The target is the sensory rhodopsin transducer from Thermaceae.

Target sequence: MAETSTKSGAQTWFVPDGYLPARGPEGTYVGHDCVCLLNTTSQEARIWLDIYFEDQDPVEGLEVRLLPKRCLHLRMDKPEMLGGFEMPREVPYALRVRSSVPIVVQYSRLDVTQANMAFLSVMGFPQDEG

Starting minibinder sequence: GRFDFKYDEYDGYNFLSGKVTSEADAPELEKALLDAVAKREGVPDPNSPDIYLAITIARRKDKDGNPYVNINVIYKKRKRRRR

The two are predicted to dock like this:
Amino acid sequence: MAETSTKSGAQTWFVPDGYLPARGPEGTYVGHDCVCLLNTTSQEARIWLDIYFEDQDPVEGLEVRLLPKRCLHLRMDKPEMLGGFEMPREVPYALRVRSSVPIVVQYSRLDVTQANMAFLSVMGFPQDEG
Amino acid sequence: GRFDFKYDEYDGYNFLSGKVTSEADAPELEKALLDAVAKREGVPDPNSPDIYLAITIARRKDKDGNPYVNINVIYKKRKRRRR
Repeated sequence: MAETSTKSGAQTWFVPDGYLPARGPEGTYVGHDCVCLLNTTSQEARIWLDIYFEDQDPVEGLEVRLLPKRCLHLRMDKPEMLGGFEMPREVPYALRVRSSVPIVVQYSRLDVTQANMAFLSVMGFPQDEG
Repeated sequence: GRFDFKYDEYDGYNFLSGKVTSEADAPELEKALLDAVAKREGVPDPNSPDIYLAITIARRKDKDGNPYVNINVIYKKRKRRRR
């Protein structure tokens, strides 16, 4: 069977500017960041998060299995979403996201430590597979 | 009981998790977690794609250097069918 031209996304993605901000002051919003994963395929996606730090060894191979045709907004401030791994706040990190099938990756951050708040959303950088 | 499970919930998600100290036991832990979620949600087939959204797995070492595997099943409480 010939490979289709309908491939959506990539199997490796990078987010070089990861940062889980401090919780911030009391209020409706809590500081956090999120890795958004989209599996448009008919197969379960086996996804691995490799977390790189400036001054400590990486944490590699945090596994996420995401059902076919689903999305998951992976809250980096929730250890349950990271298999129990607790992402440290206020520590710069970067991500490599690997997957068994093509996926789409987006990163977002809400920083509420200052009165004028800061929000960003950026697509991950996909690795060209060929 | 063969495993100790921890239950958590927030923002409409439900989490059932467990931990083992041997990689060889991780498949049995995962199966037991899925069976337990199916039982909690009244689903007869624990392999049903409707039972969970995602599974997260961390292969880590504790502060003494001892390896462990932690598995979390992420699911949403099943809703009754609309009339």

All structures and outcomes here are computed predictions, and none reflects a measured affinity.

The first step is p.Ile55Ala, and the modelled interface deteriorates. Position 55 lies in the binder's third strand, where either residue makes a backbone hydrogen bond to target Arg65. Elsewhere, binder Ile57 gains contact with Arg65, while binder Asn70 loses its hydrogen bond to the backbone of target Gly83. Alanine favors strands less than the β-branched isoleucine does, which may account for the decline. The starting sequence remains the working design.

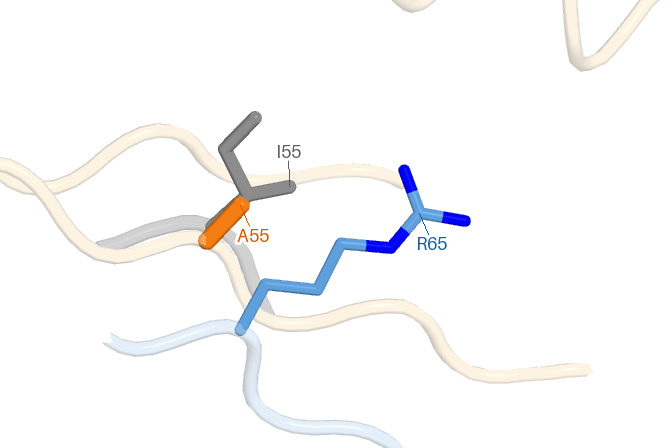
The p.Ile55Ala site beside target Arg65, with the old side chain in gray, the new one in orange and target residues in blue. The close-ups each come from a single predicted structure, whose polar contacts are dashed; a bond that most other predictions lack is treated as absent in the text.

With p.Ile57Phe, farther along the same strand, the modelled interface deteriorates. Isoleucine rests against target Glu63 and shares a backbone hydrogen bond with it. Phenylalanine keeps both interactions and also reaches target Arg65, while binder Leu53 picks up target Leu72. The added contacts do not explain the result, though a flat ring may suit this spot less well than a compact, branched side chain. Ile57 stays.

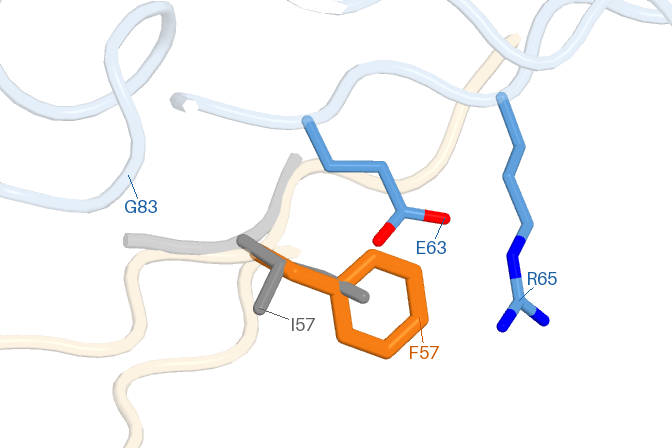
The p.Ile57Phe site with target Glu63, Arg65 and Gly83.

The substitution p.Tyr10Phe improves the modelled interface. In the binder's first strand, tyrosine lies against target Lys78, and phenylalanine touches Arg75 as well. Binder Asp8 gains a salt bridge to Lys78, and binder Tyr13 and Phe15 reach target Leu72 and Lys78, respectively. Binder Thr56 loses its hydrogen bond to target Gly83, and binder Ile74 leaves target Met81. Without its hydroxyl, the ring may settle more easily against the hydrocarbon stems of the two basic side chains. Phe10 joins the working design.

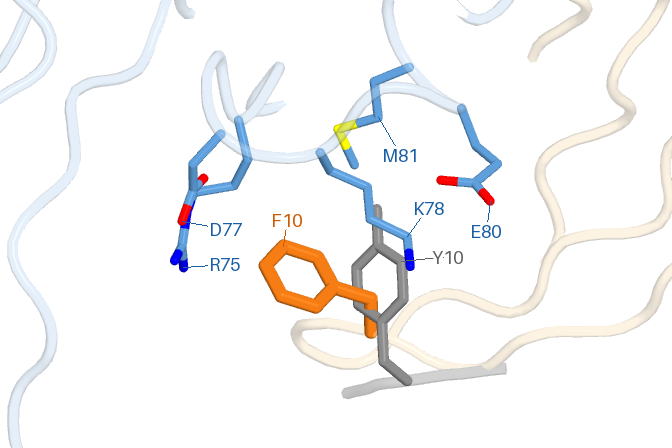
The p.Tyr10Phe site with target Arg75, Asp77, Lys78, Glu80 and Met81.

Next comes p.Tyr52Phe, and the modelled interface improves. In the loop before the binder's third strand, tyrosine hydrogen-bonds to target Glu44 and leans on Leu67. Phenylalanine instead meets target Leu66, Arg70 and Leu72, a plausible home for a nonpolar ring. The pose adjusts: binder Leu53 gives up contact with Leu66 and Arg70 and its backbone hydrogen bond to Leu67, while binder Asn72 and Ile74 gain target Gly83 and Met81, respectively. The benefit may owe as much to this rearrangement as to the ring itself. Phe52 is carried forward.

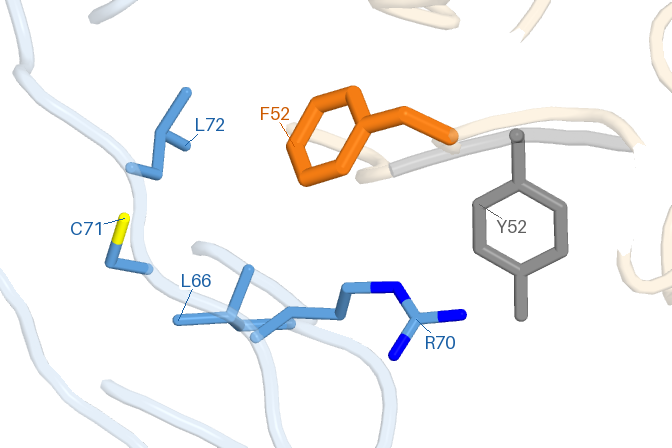
The p.Tyr52Phe site with target Leu66, Arg70, Cys71 and Leu72, the old binder laid onto the new pose.

After p.Thr56Lys, the modelled interface deteriorates sharply. Threonine, in the binder's third strand, nestles against target Val64 and Met81 and hydrogen-bonds to the backbone around Glu80. With lysine, the complex cannot be placed reliably, so its contacts cannot be interpreted. A long, charged side chain probably does not fit a partly hydrophobic site that suits a small hydrogen-bonding one. The working design keeps Thr56.

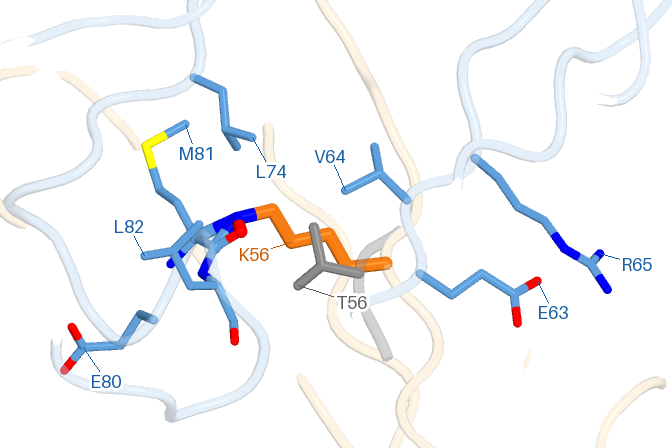
The p.Thr56Lys site among target residues including Val64, Glu80 and Met81.

The step p.Ile55Trp makes the modelled interface deteriorate markedly. The backbone hydrogen bond to target Arg65 survives, and the large ring adds contacts with target Glu44, Arg65 and Leu67. Binder Asn72 meanwhile trades its contact with target Gly83 for a hydrogen bond to the backbone of Glu80. Since alanine and tryptophan both fall short, isoleucine's moderate size and preference for strands may matter more than how much of the target it touches. Ile55 is retained.

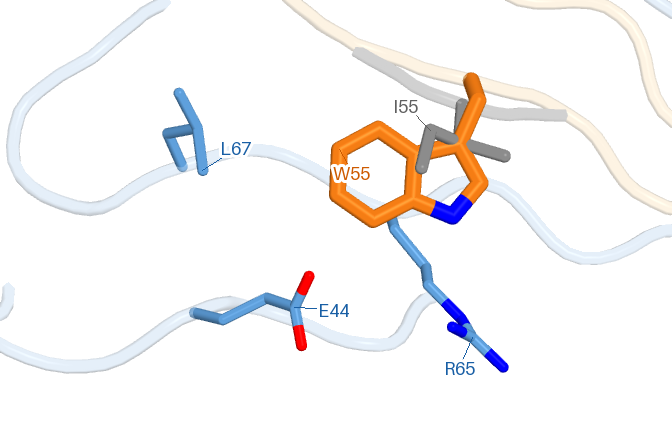
The p.Ile55Trp site with target Glu44, Arg65 and Leu67.

With p.Asn72Val, the modelled interface improves. Both residues sit in the binder's fourth strand against target Glu80 and Gly83. Binder Asn70 regains its hydrogen bond to the Gly83 backbone, although binder Phe52 slips away from target Leu66. Valine is similar in size to asparagine but favors strands and has no amide needing partners, so it may cover the same patch at a lower cost. The working design now carries Phe10, Phe52 and Val72.

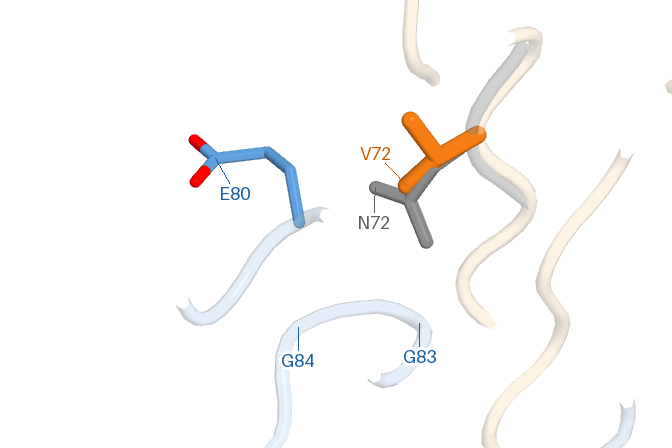
The p.Asn72Val site with target Glu80, Gly83 and Gly84.

The modelled interface deteriorates when p.Ile57Asn is introduced. Asparagine preserves isoleucine's contact and backbone pairing with target Glu63 and adds a side-chain hydrogen bond to it. Binder Arg59, however, loses its salt bridge to the same glutamate, and new contacts from binder Arg60 to target Gly84 do not make up the difference. Asparagine may compete for Glu63, and like phenylalanine it lacks isoleucine's strand-favoring β-branch. The substitution is dropped.

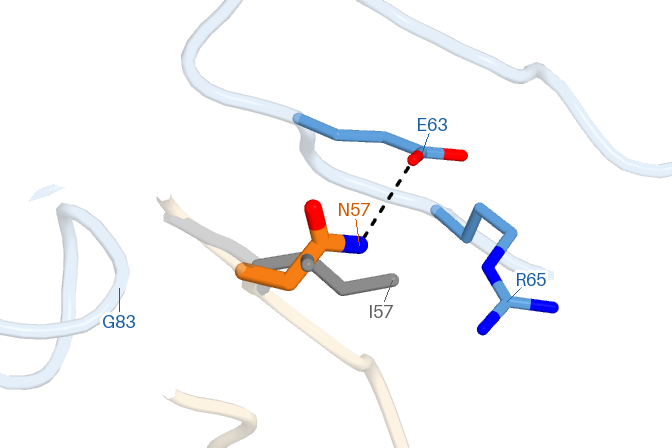
The p.Ile57Asn site with target Glu63, Arg65 and Gly83.

Following p.Asp8Ser, the modelled interface is essentially unchanged. Aspartate, in the binder's first strand, forms a salt bridge with target Lys78 but also sits near the like charge of target Glu80. Serine gives up the bridge, removes the repulsion and hydrogen-bonds to Glu80. These effects appear to cancel, and Asp8 remains.

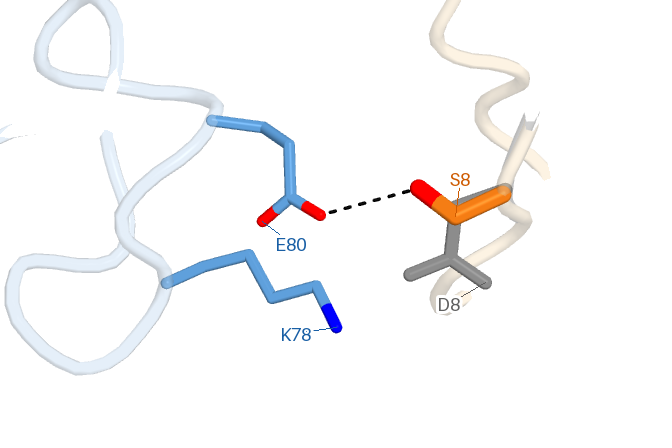
The p.Asp8Ser site with target Lys78 and Glu80.

The substitution p.Pro44Ser leaves the modelled interface about level. Neither residue at this binder loop position makes lasting contact with the target, and the only gain elsewhere is that binder Phe52 touches target Leu66 again. The extra flexibility of serine seems to matter little here. The working design keeps proline.

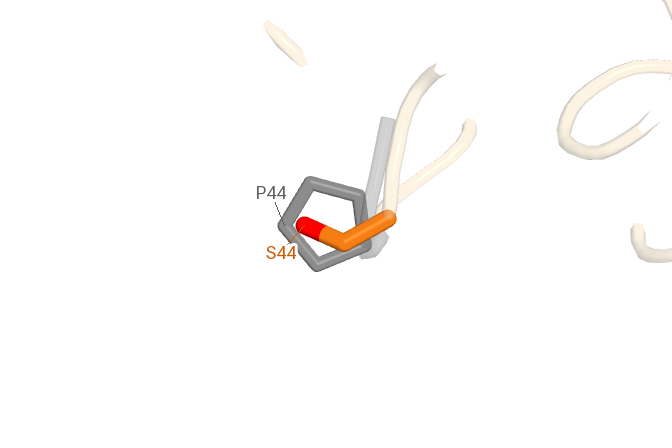
The p.Pro44Ser site, with no target residue near enough to be drawn.

With p.Phe15Ile, the modelled interface deteriorates severely. From the binder's second strand, phenylalanine spans target Lys78, Glu80 and Met81, whereas isoleucine reaches only Glu80. Binder Phe10 comes into contact with Met81, but the salt bridge between binder Asp8 and Lys78 disappears. Hydrophobicity alone seems insufficient, and the breadth of the ring is probably what serves this site. Phe15 stays.

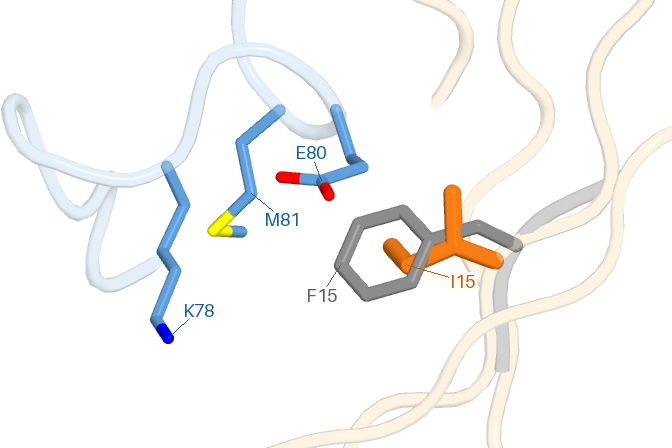
The p.Phe15Ile site with target Lys78, Glu80 and Met81.

The step p.Ile57Tyr causes the modelled interface to deteriorate steeply. Tyrosine keeps isoleucine's interactions with target Glu63, and it both touches and hydrogen-bonds to target Arg65. Binder Ile74 also gains target Leu72. The contacts offer no explanation for so large a decline. Still, phenylalanine, asparagine and tyrosine all add interactions here and all fare worse, which suggests that isoleucine's shape best supports the strand pairing. The working design is unaltered.

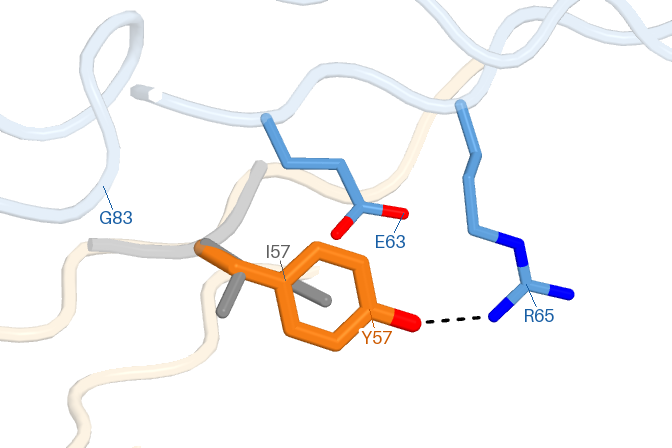
The p.Ile57Tyr site with target Glu63, Arg65 and Gly83.

For p.Pro49Ala, the modelled interface holds steady. This binder loop proline only grazes target Arg70, and alanine makes no persistent contact at all. So marginal a touch apparently contributes little, and the substitution is not carried forward.

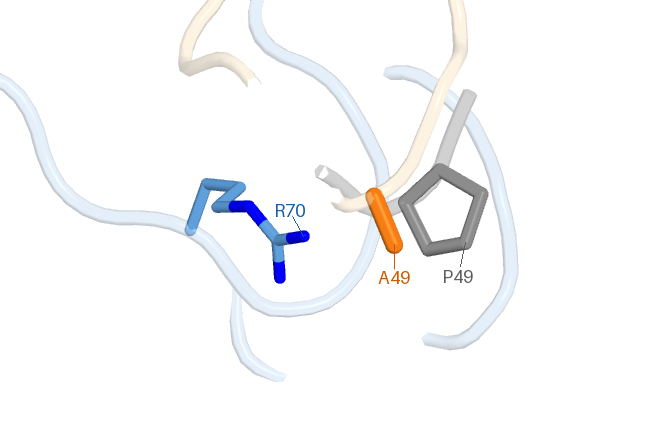
The p.Pro49Ala site with target Arg70.

After p.Leu53Phe, the modelled interface is much the same. Near the start of the binder's third strand, leucine now only brushes target Leu67, while phenylalanine lies more firmly against it. The position seems to accommodate either hydrophobic side chain without rewarding the larger one. Leu53 remains.

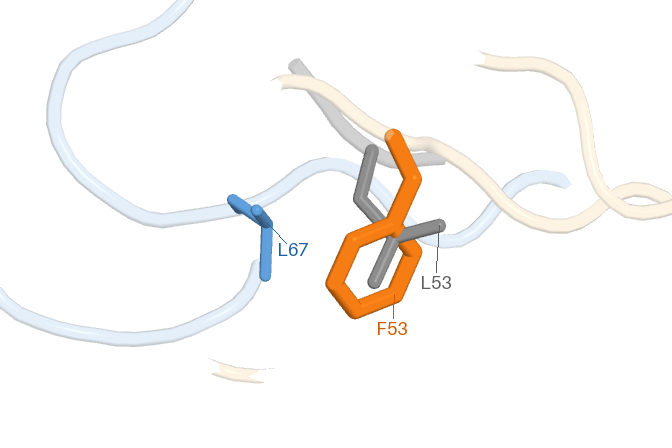
The p.Leu53Phe site with target Leu67.

With p.Ala54Leu, the modelled interface deteriorates. Alanine, in the binder's third strand, fits against target Leu66, and leucine meets target Leu72 instead. Farther off, binder Asp8 loses its salt bridge to target Lys78, binder Phe10 leaves target Arg75, and binder Tyr13 leaves target Met81. Binder Arg59 also approaches the like charge of target Arg46. Such scattered changes suggest that the extra bulk nudges the binder out of position, and Ala54 is kept.

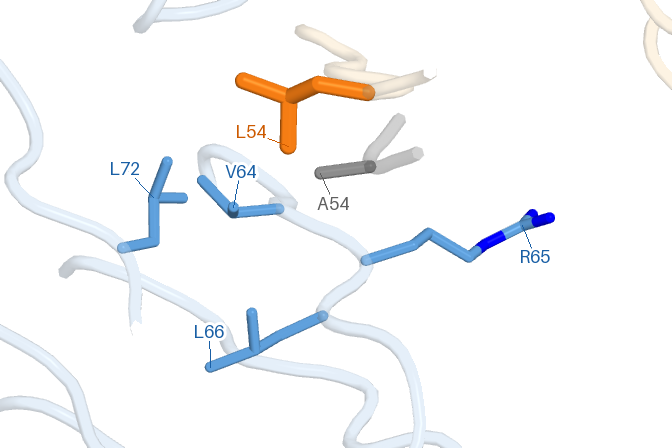
The p.Ala54Leu site with target Val64, Arg65, Leu66 and Leu72.

The modelled interface deteriorates greatly with p.Phe15Leu. Of the target residues under the phenylalanine ring, leucine retains Met81 but loses Lys78 and Glu80. Binder Phe10 again reaches Met81, and binder Thr56 switches its hydrogen bond from the backbone of Glu80 to that of Met81. Isoleucine and leucine each cover a different fragment of the patch, supporting the idea that it takes a broad ring to span it. The working design keeps Phe15.

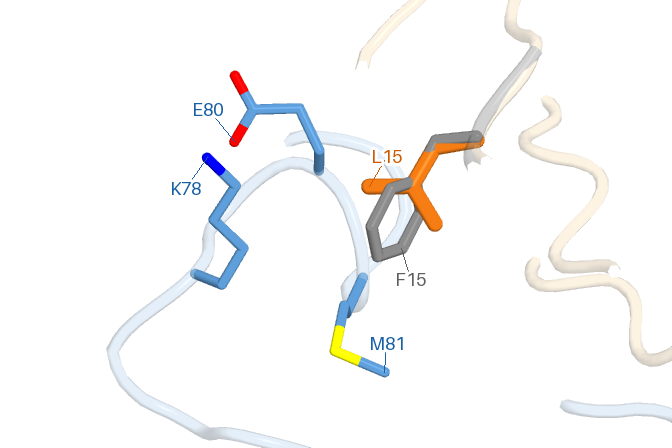
The p.Phe15Leu site with target Lys78, Glu80 and Met81.

The substitution p.Ile51Tyr makes no clear difference to the modelled interface. Neither side chain at this binder loop position engages the target consistently. Nearby binder Leu53 recovers contact with target Leu66 and Arg70, with no evident benefit. Ile51 stays.

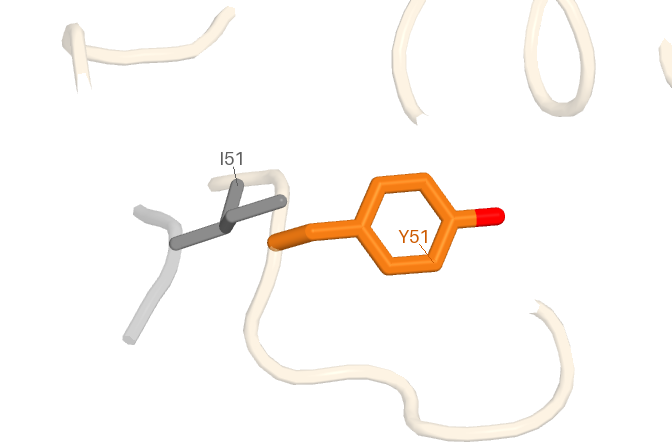
The p.Ile51Tyr site, with no target residue close enough to be shown.

With p.Phe52Tyr, which restores the starting residue, the modelled interface stays about even. The ring leaves target Arg70 and Leu72, returns to Leu67 and hydrogen-bonds to Glu44 again, while binder Leu53 takes up target Leu66 and Arg70. The earlier advantage of phenylalanine is therefore not reproduced. Val72 has arrived in the meantime and may alter the balance, or the two arrangements may simply be close in quality. Phe52 is retained.

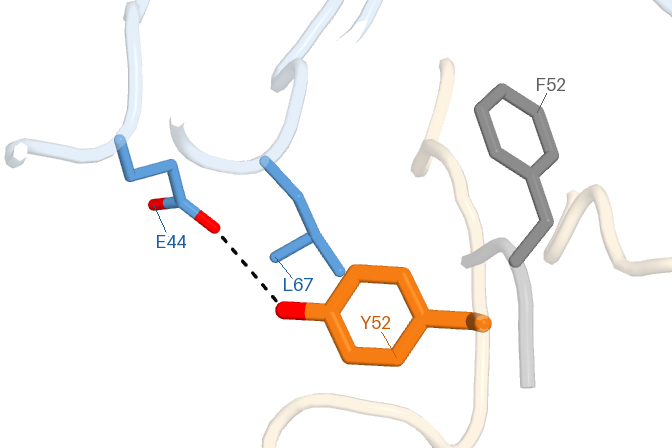
The p.Phe52Tyr site with target Glu44 and Leu67, the old binder laid onto the new pose.

The best design overall is p.Tyr10Phe + p.Tyr52Phe + p.Asn72Val. Its modelled interface is greatly improved over the start and is predicted with confidence.

Final sequence: GRFDFKYDEFDGYNFLSGKVTSEADAPELEKALLDAVAKREGVPDPNSPDIFLAITIARRKDKDGNPYVNIVVIYKKRKRRRR

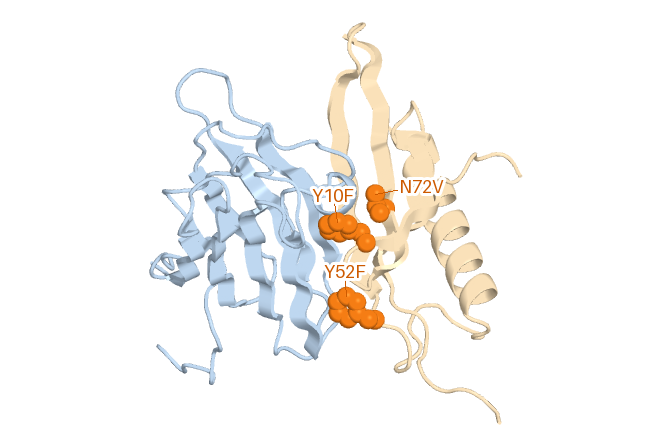
The whole final complex, with the target in pale blue, the binder in pale orange and the side chains that differ from the start as orange spheres.

Against this target, the predictions favor a binder strand that pairs through its backbone with target Glu63 and Arg65. Isoleucine is preferred at binder positions 55 and 57, which make those bonds. Small residues suit the neighboring positions: Ala54 against target Leu66, and Thr56 against target Val64 and Met81 with hydrogen bonds to the Glu80 and Gly83 backbone. Salt bridges from binder Glu30 to target Arg65 and from binder Arg59 to target Glu63 accompany the pairing, though neither binder residue is varied here.

Around target Arg75, Lys78, Glu80 and Met81, the predictions favor nonpolar rings, with phenylalanine at binder position 10 and especially at 15. A compact valine suits binder position 72, against target Glu80 and Gly83. Either phenylalanine or tyrosine serves at binder position 52 in the final setting, and binder positions 8, 44, 49, 51 and 53 tolerate the substitutions tried.

The predictions disfavor extra bulk at binder positions 54 to 57, particularly lysine at 56, tryptophan at 55 and tyrosine at 57. They also disfavor alanine at 55, asparagine at 57 and aliphatic replacements for Phe15. Throughout, they appear to reward side chains that fit their site and support the strand, while an added contact or hydrogen bond is by itself a poor guide to a better interface.